# A nanobody against a carboxymuconolactone decarboxylase family protein

The starting design was a 116-residue nanobody that lay against a largely helical surface of a carboxymuconolactone decarboxylase family protein from Lacipirellulaceae. All structures and binding outcomes here were computed, and none was measured.

Target: MPTPEDRREEIRQFQEHYGYDTSYLEDLLDRSPAAFEVFAAARPMTVFRDRLPVEAYSAAAIGVMRETDCGACLQLNLKIAIEAGVDRQLLDRLLVAPDEAPPILQDVLGYARAVHRGETPDAEAAARIEAEYGPEAFAELALSTAGMSIYPNLKRALLKEAACQAGPIDY

Starting nanobody: EVKLVESGGGLVQPGGSLRLSCAASGSIFSRLVAGWYRQTPGKQRDLVADIKPNGALKYGDSVKGRFTISRDNTKNTVYLQMNSLKPEDTAVYYCYGLLGILIYYWGQGTQVTVSS

Predicted complex (target, then binder):
Amino acid sequence: MPTPEDRREEIRQFQEHYGYDTSYLEDLLDRSPAAFEVFAAARPMTVFRDRLPVEAYSAAAIGVMRETDCGACLQLNLKIAIEAGVDRQLLDRLLVAPDEAPPILQDVLGYARAVHRGETPDAEAAARIEAEYGPEAFAELALSTAGMSIYPNLKRALLKEAACQAGPIDY
Amino acid sequence: EVKLVESGGGLVQPGGSLRLSCAASGSIFSRLVAGWYRQTPGKQRDLVADIKPNGALKYGDSVKGRFTISRDNTKNTVYLQMNSLKPEDTAVYYCYGLLGILIYYWGQGTQVTVSS
Repeated sequence: MPTPEDRREEIRQFQEHYGYDTSYLEDLLDRSPAAFEVFAAARPMTVFRDRLPVEAYSAAAIGVMRETDCGACLQLNLKIAIEAGVDRQLLDRLLVAPDEAPPILQDVLGYARAVHRGETPDAEAAARIEAEYGPEAFAELALSTAGMSIYPNLKRALLKEAACQAGPIDY
Repeated sequence: EVKLVESGGGLVQPGGSLRLSCAASGSIFSRLVAGWYRQTPGKQRDLVADIKPNGALKYGDSVKGRFTISRDNTKNTVYLQMNSLKPEDTAVYYCYGLLGILIYYWGQGTQVTVSS
């Protein structure tokens, strides 16, 4: 069973690894170790992909994080995608010239943006995504897309949105 | 879920070598940042080395040039070759995995003691 000190060490190590401002997580842990453990138990939904290709997962992350006021969240997800082996040129296109990305990844980006905005995704785009990757991967996409919003929403709910401010995206 | 089991620790004289191994269970090993932290009593865990899924390496400053990390995804194993060991390398060495945002997996630790 992780102690609050074990969790604090993990947060410190993660901040050192990525340069990511984790102050909202420290605040949550300081206020309620029990609430932190509930949050920790939910984190696997944000990364679960067995059938979903990493490029599609990354397009969804960009789709969500571009719609937030959280530049730090976007930068972190881009760094993690690079570490996972996603081609940098693909990430650059998804970020700044999505019309030049592969059409299926344009569909994923738009799907994830709509879900984050609380809008119904385009049904034809969703059908193309499921046809391309299969129903198991689509379920993984739906779950992880929903989960990605946890981080910027938790920052907002804890009134820690200032930690989302970042300069130019550097990854 | 992922379980990590270290082996290869022990007692060695200064200047000696040891090779640590960490075997992972589960199918997600290739997606982990995998590596090693070490801890002496009363101190924080310090990064020794890790290797990213894309192959990128990171070493702590105090071990650069002496330690070499590698991974074999077909065996779900990460290795740490420790050469030119010094008394200050004495610590418990923990294998770790990191998946995405703050999902850490830890081994039980293996003692490395460098003493004349």

Residues are numbered sequentially along each chain, not by an antibody scheme. In CDR3, L98, I101, L102 and Y104 surrounded target F14, while L99 and I103 rested on target V47. CDR2 met the helix end at target I82 and E83, and R31 of CDR1 hydrogen-bonded to the target backbone at V47 and R49. The framework added contacts with target E10, R12 and Q13.

## 1. G100->S + L102->R

Computed binding fell far below that of the starting design, which was kept. Binder G100 had only grazed the target, whereas L102 had nestled among target E10, I11, F14, L25 and R43. Arginine may be ill-suited to a partly hydrophobic site beside another arginine, but no reliable placement was obtained to show what either mutation did.

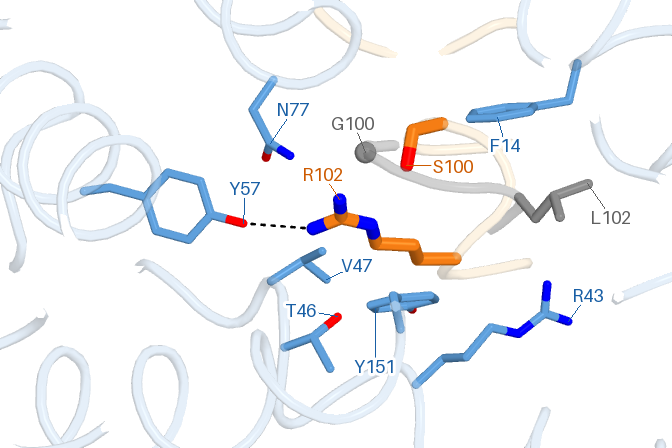
L102->R + G100->S near target F14, R43 and V47, with old side chains gray, new ones orange and target residues blue. The close-ups each come from a single predicted structure, whose polar contacts are dashed; the text counts only contacts that most of the models share.

## 2. I103->V + Y104->F

This pair was expected to enhance affinity and became the best design so far. Binder V103 kept its contact with target R43 but lost V47. Binder F104 still lay against target E10 and F14, without tyrosine's hydrogen bond to the F14 backbone. These losses do not explain the gain, though phenylalanine may avoid the cost of burying a hydroxyl.

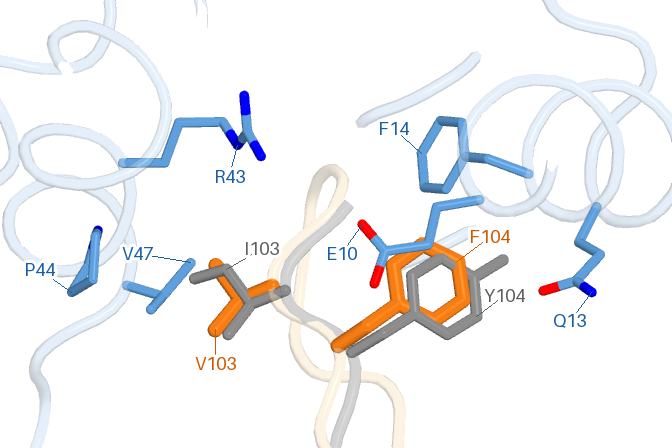
Y104->F + I103->V beside target E10, F14, R43 and V47.

## 3. N54->S + F104->W

The result was a predicted loss, and neither mutation was kept. Binder S54 hydrogen-bonded to the backbone of target E83 but lacked asparagine's bond to I82 and its packing against E83. Binder W104 added target Q13 to its contacts with E10 and F14. A looser hold on the helix end may have outweighed the extra packing.

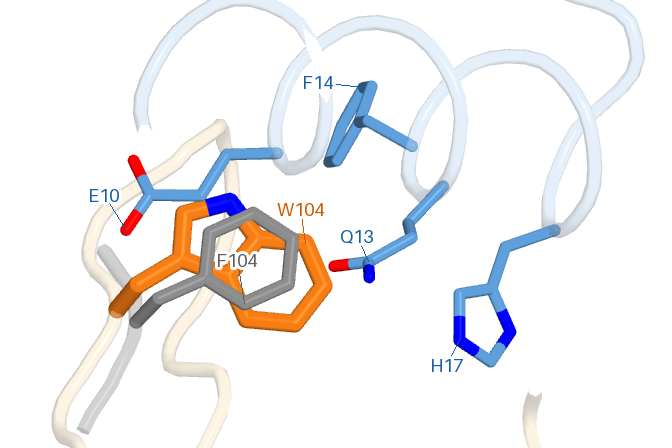
F104->W with target E10, Q13, F14 and H17.

## 4. K52->Q + G100->Y

Computed binding went down, so the best design so far stood. Binder Q52 gained a hydrogen bond to target E83. Where glycine had made little contact, Y100 reached target T46, V47, Y57, N77 and I80 and hydrogen-bonded to N77. Elsewhere, binder V103 lost target R43 and binder Q44 lost target E9, suggesting that accommodating the ring disturbed the fit.

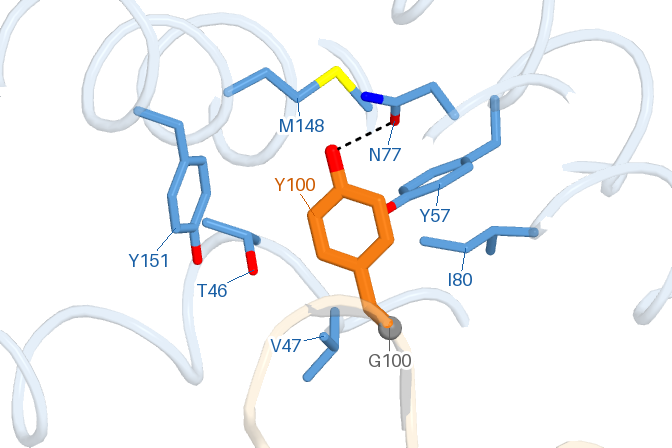
G100->Y among target T46, V47, Y57, N77 and I80.

## 5. P53->M + I101->F

Predicted affinity was essentially unchanged, and the pair was not adopted. Binder F101 retained isoleucine's contacts with target F14, L76 and Y151 and extended to Y20 and L25. Binder M53, which has the amide hydrogen that proline lacks, formed a backbone hydrogen bond with target E83. The added contacts brought no net benefit, for no evident reason.

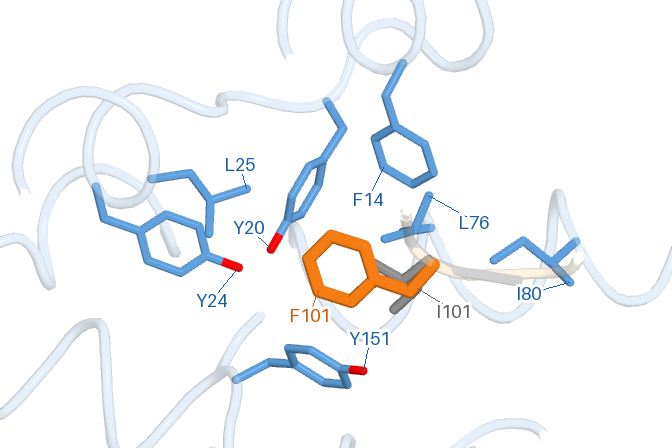
I101->F among target F14, Y20, L25, L76 and Y151.

## 6. I101->V + L102->I

A large predicted loss ruled out this design. Binder I101 had touched target F14, L76 and Y151, and binder L102 had touched target F14, L25 and R43. The mutant could not be placed with confidence. Shortening one side chain and moving the other's branch point may have spoiled a close fit, although both remained hydrophobic.

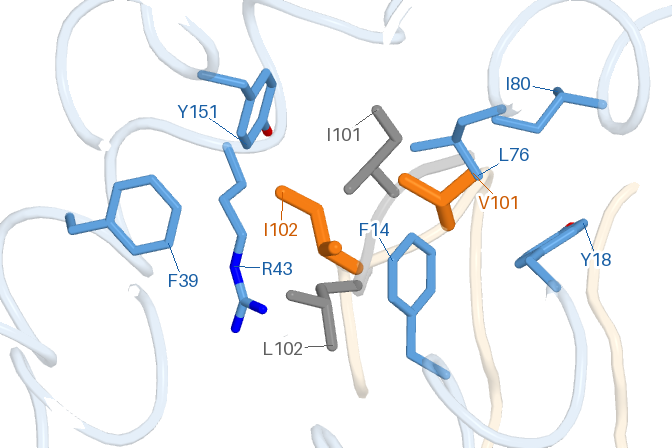
I101->V + L102->I near target F14, R43, L76 and Y151.

## 7. K52->Y + L102->W

These mutations were expected to reduce affinity greatly and were dropped. Binder Y52 stayed against target E83 and hydrogen-bonded to H17, while W102 kept leucine's partners and added target E10 and I11. Binder R31 lost its bond to target V47. The contacts hardly account for so large a fall; crowding by tryptophan and removal of a positive charge near target E83 are both possible causes.

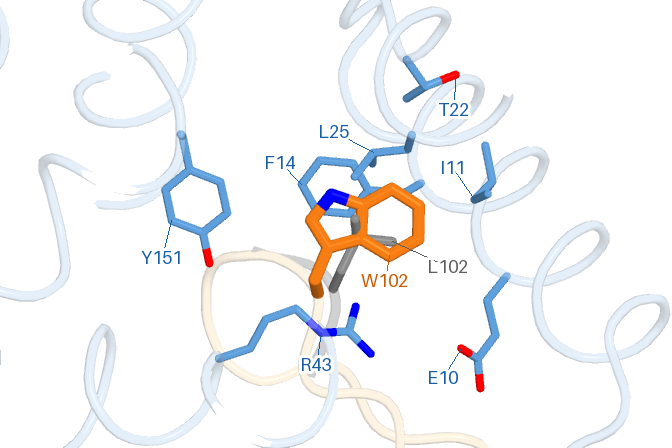
L102->W with target E10, I11, F14, L25 and R43.

## 8. L99->D + V103->I

Computed binding held about level, leaving the best design so far in place. Binder D99 touched target V47 as leucine had, and I103 regained V47 alongside R43. Binder R31 lost contacts with target V47 and R49. Position 99 appeared not to require a hydrophobic side chain, though opposing effects could have cancelled.

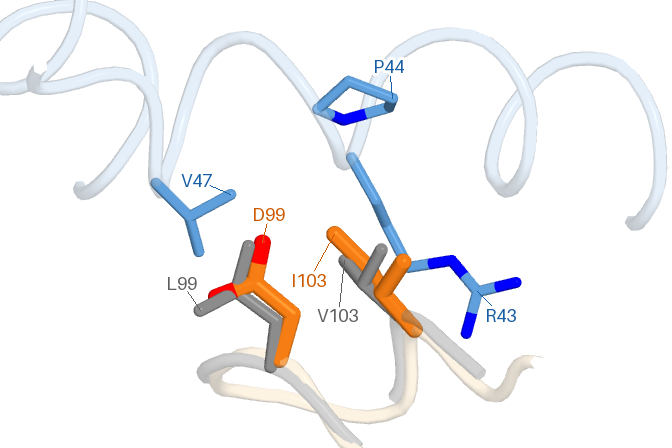
V103->I + L99->D beside target R43, P44 and V47.

## 9. L99->Q + I101->F

This combination gave a predicted gain and was carried forward with V103 and F104. Binder Q99 preserved the contact with target V47, and F101 again added target Y20 and L25, plausibly filling the hydrophobic pocket more fully. Design 5 had shown the same ring contacts without a gain, so either glutamine helped here or methionine had offset a benefit there.

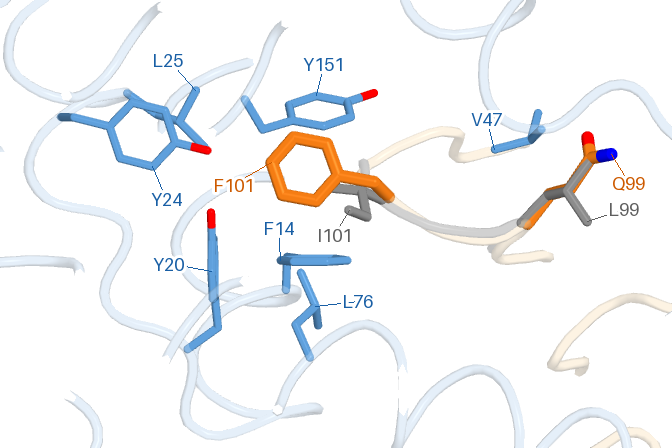
I101->F + L99->Q with target F14, Y20, L25, V47 and Y151.

## 10. N54->W + K58->I

Computed binding dropped steeply relative to design 9, and the pair was discarded. Binder N54 had hydrogen-bonded to the backbone of target I82 and E83, whereas K58 had only brushed target E16. No dependable model of the complex emerged. Replacing a small polar residue at the helix end with a bulky ring seemed the likelier cause.

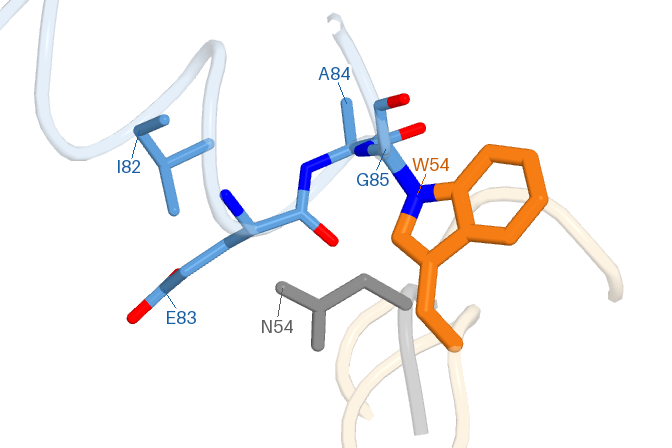
N54->W beside target I82, E83, A84 and G85.

## 11. K52->N + F101->Y

The two mutations were expected to reduce affinity and were not retained. Binder N52 still touched target E83, but without lysine's charge. Binder Y101 left target F14, Y20 and L25, kept L76 and Y151, and turned toward I80 and N77, hydrogen-bonding to the latter. Its hydroxyl may have drawn the ring out of the pocket toward a polar partner.

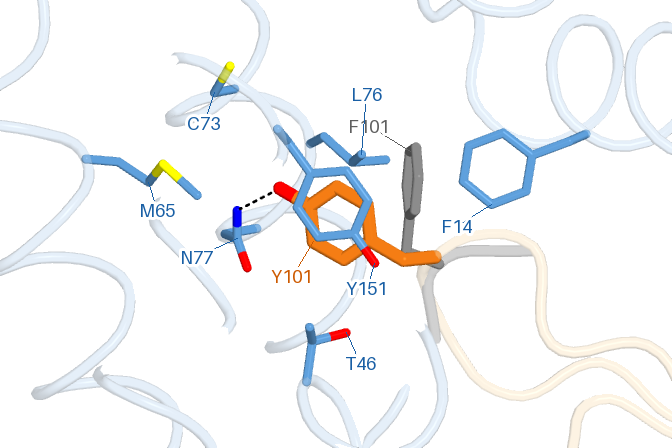
F101->Y among target F14, L76, N77 and Y151.

## 12. K52->F + P53->A

With this predicted loss, design 9 remained the best design so far. Binder F52 touched target H17 as well as E83, while A53 kept target A84 but lost E83. Binder V33 and L98 both lost target H17, so the new ring may merely have displaced existing packing while removing a favorable charge.

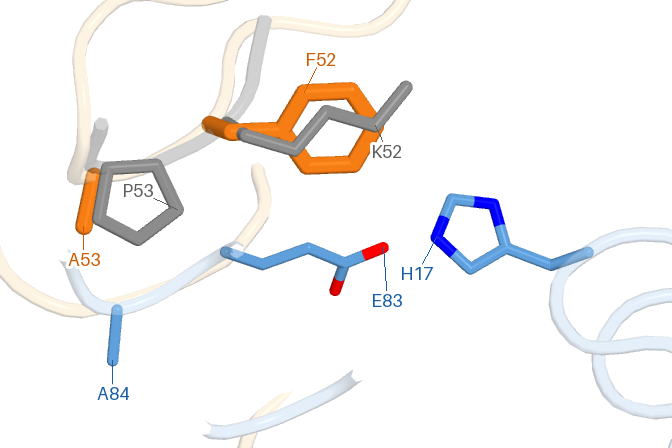
K52->F + P53->A near target H17, E83 and A84.

## 13. L102->I + V103->L

Computed binding declined, and both mutations were set aside. Binder I102 kept target F14 and its backbone bond to R43, but no longer packed against I11, L25 or R43. Binder L103 traded target R43 and V47 for P44. As in design 6, isoleucine appeared to be a poor stand-in for leucine at 102, although neither design tested it alone.

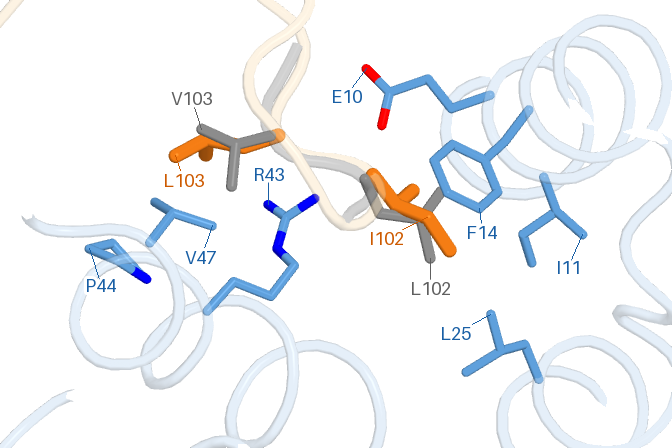
L102->I + V103->L with target I11, F14, L25, R43, P44 and V47.

## 14. F29->I + P53->E

Computed binding went up, making this the best design so far. Binder E53 formed a salt bridge with target R49 and a backbone hydrogen bond with E83, while retaining proline's contact with A84. Neither residue at binder position 29 touched the target consistently. Charge pairing was the most visible explanation, but an indirect effect of I29 could not be excluded.

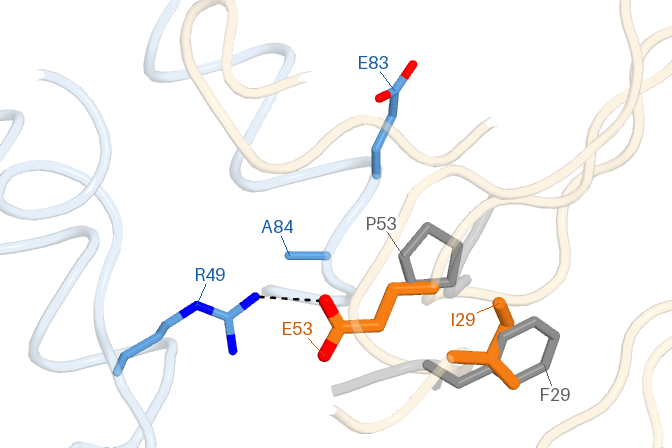
P53->E + F29->I, shown with target R49, E83 and A84.

## 15. K52->F + N54->R

The predicted loss was large, and neither mutation was carried forward. Binder F52 again reached target H17. Binder R54 touched target G85 in place of asparagine's hydrogen bonds to I82 and E83, and binder E53 also lost its backbone bond to target E83. Disruption of this network probably contributed, perhaps together with the loss of lysine.

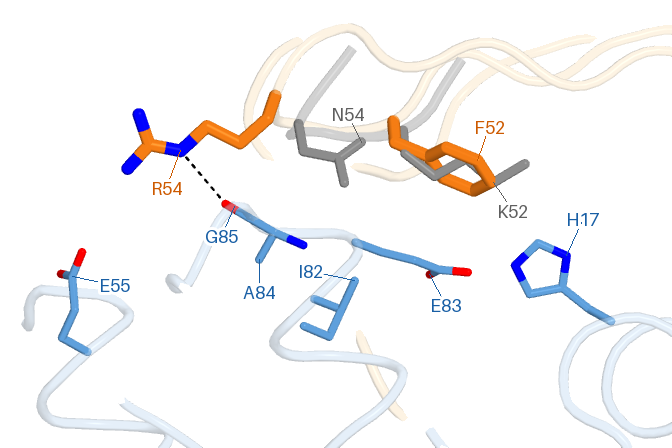
N54->R + K52->F near target H17, I82, E83 and G85.

## The final design and the target's preferences

Design 14 was the best overall, with a confidently modelled interface and a large predicted gain over the start. It carried F29->I + P53->E + L99->Q + I101->F + I103->V + Y104->F.

Final nanobody: EVKLVESGGGLVQPGGSLRLSCAASGSIISRLVAGWYRQTPGKQRDLVADIKENGALKYGDSVKGRFTISRDNTKNTVYLQMNSLKPEDTAVYYCYGLQGFLVFYWGQGTQVTVSS

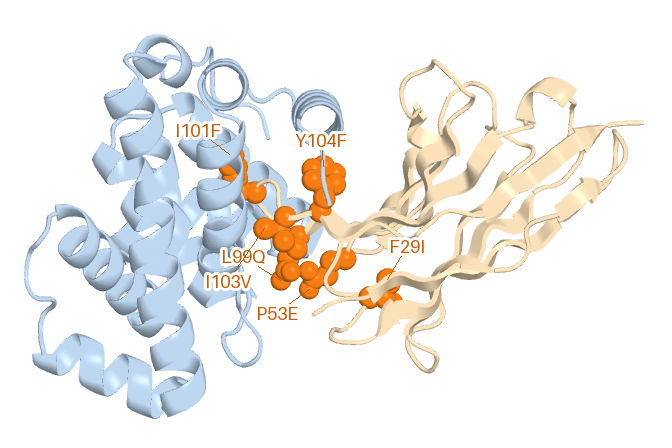
The final complex, with the target pale blue, the binder pale orange and side chains that differ from the start as orange spheres.

Because mutations came in pairs, preferences at single positions remain inferences. The predictions favored a closely fitted hydrophobic CDR3 around target F14, with phenylalanine at binder positions 101 and 104 and leucine at 102, supported by L98. Beside target V47, they accepted a polar residue at binder position 99 and valine or isoleucine at 103.

In CDR2 they favored polar complementarity: K52 beside target E83, E53 paired with target R49, and N54 hydrogen-bonded to the target backbone at I82 and E83. They disfavored every design that replaced binder K52, N54, G100 or L102, as well as those with valine or tyrosine at 101, leucine at 103 or tryptophan at 104. Bulkier side chains often added contacts without a predicted gain, so the models favored matching shape and charge over simply covering more of the target.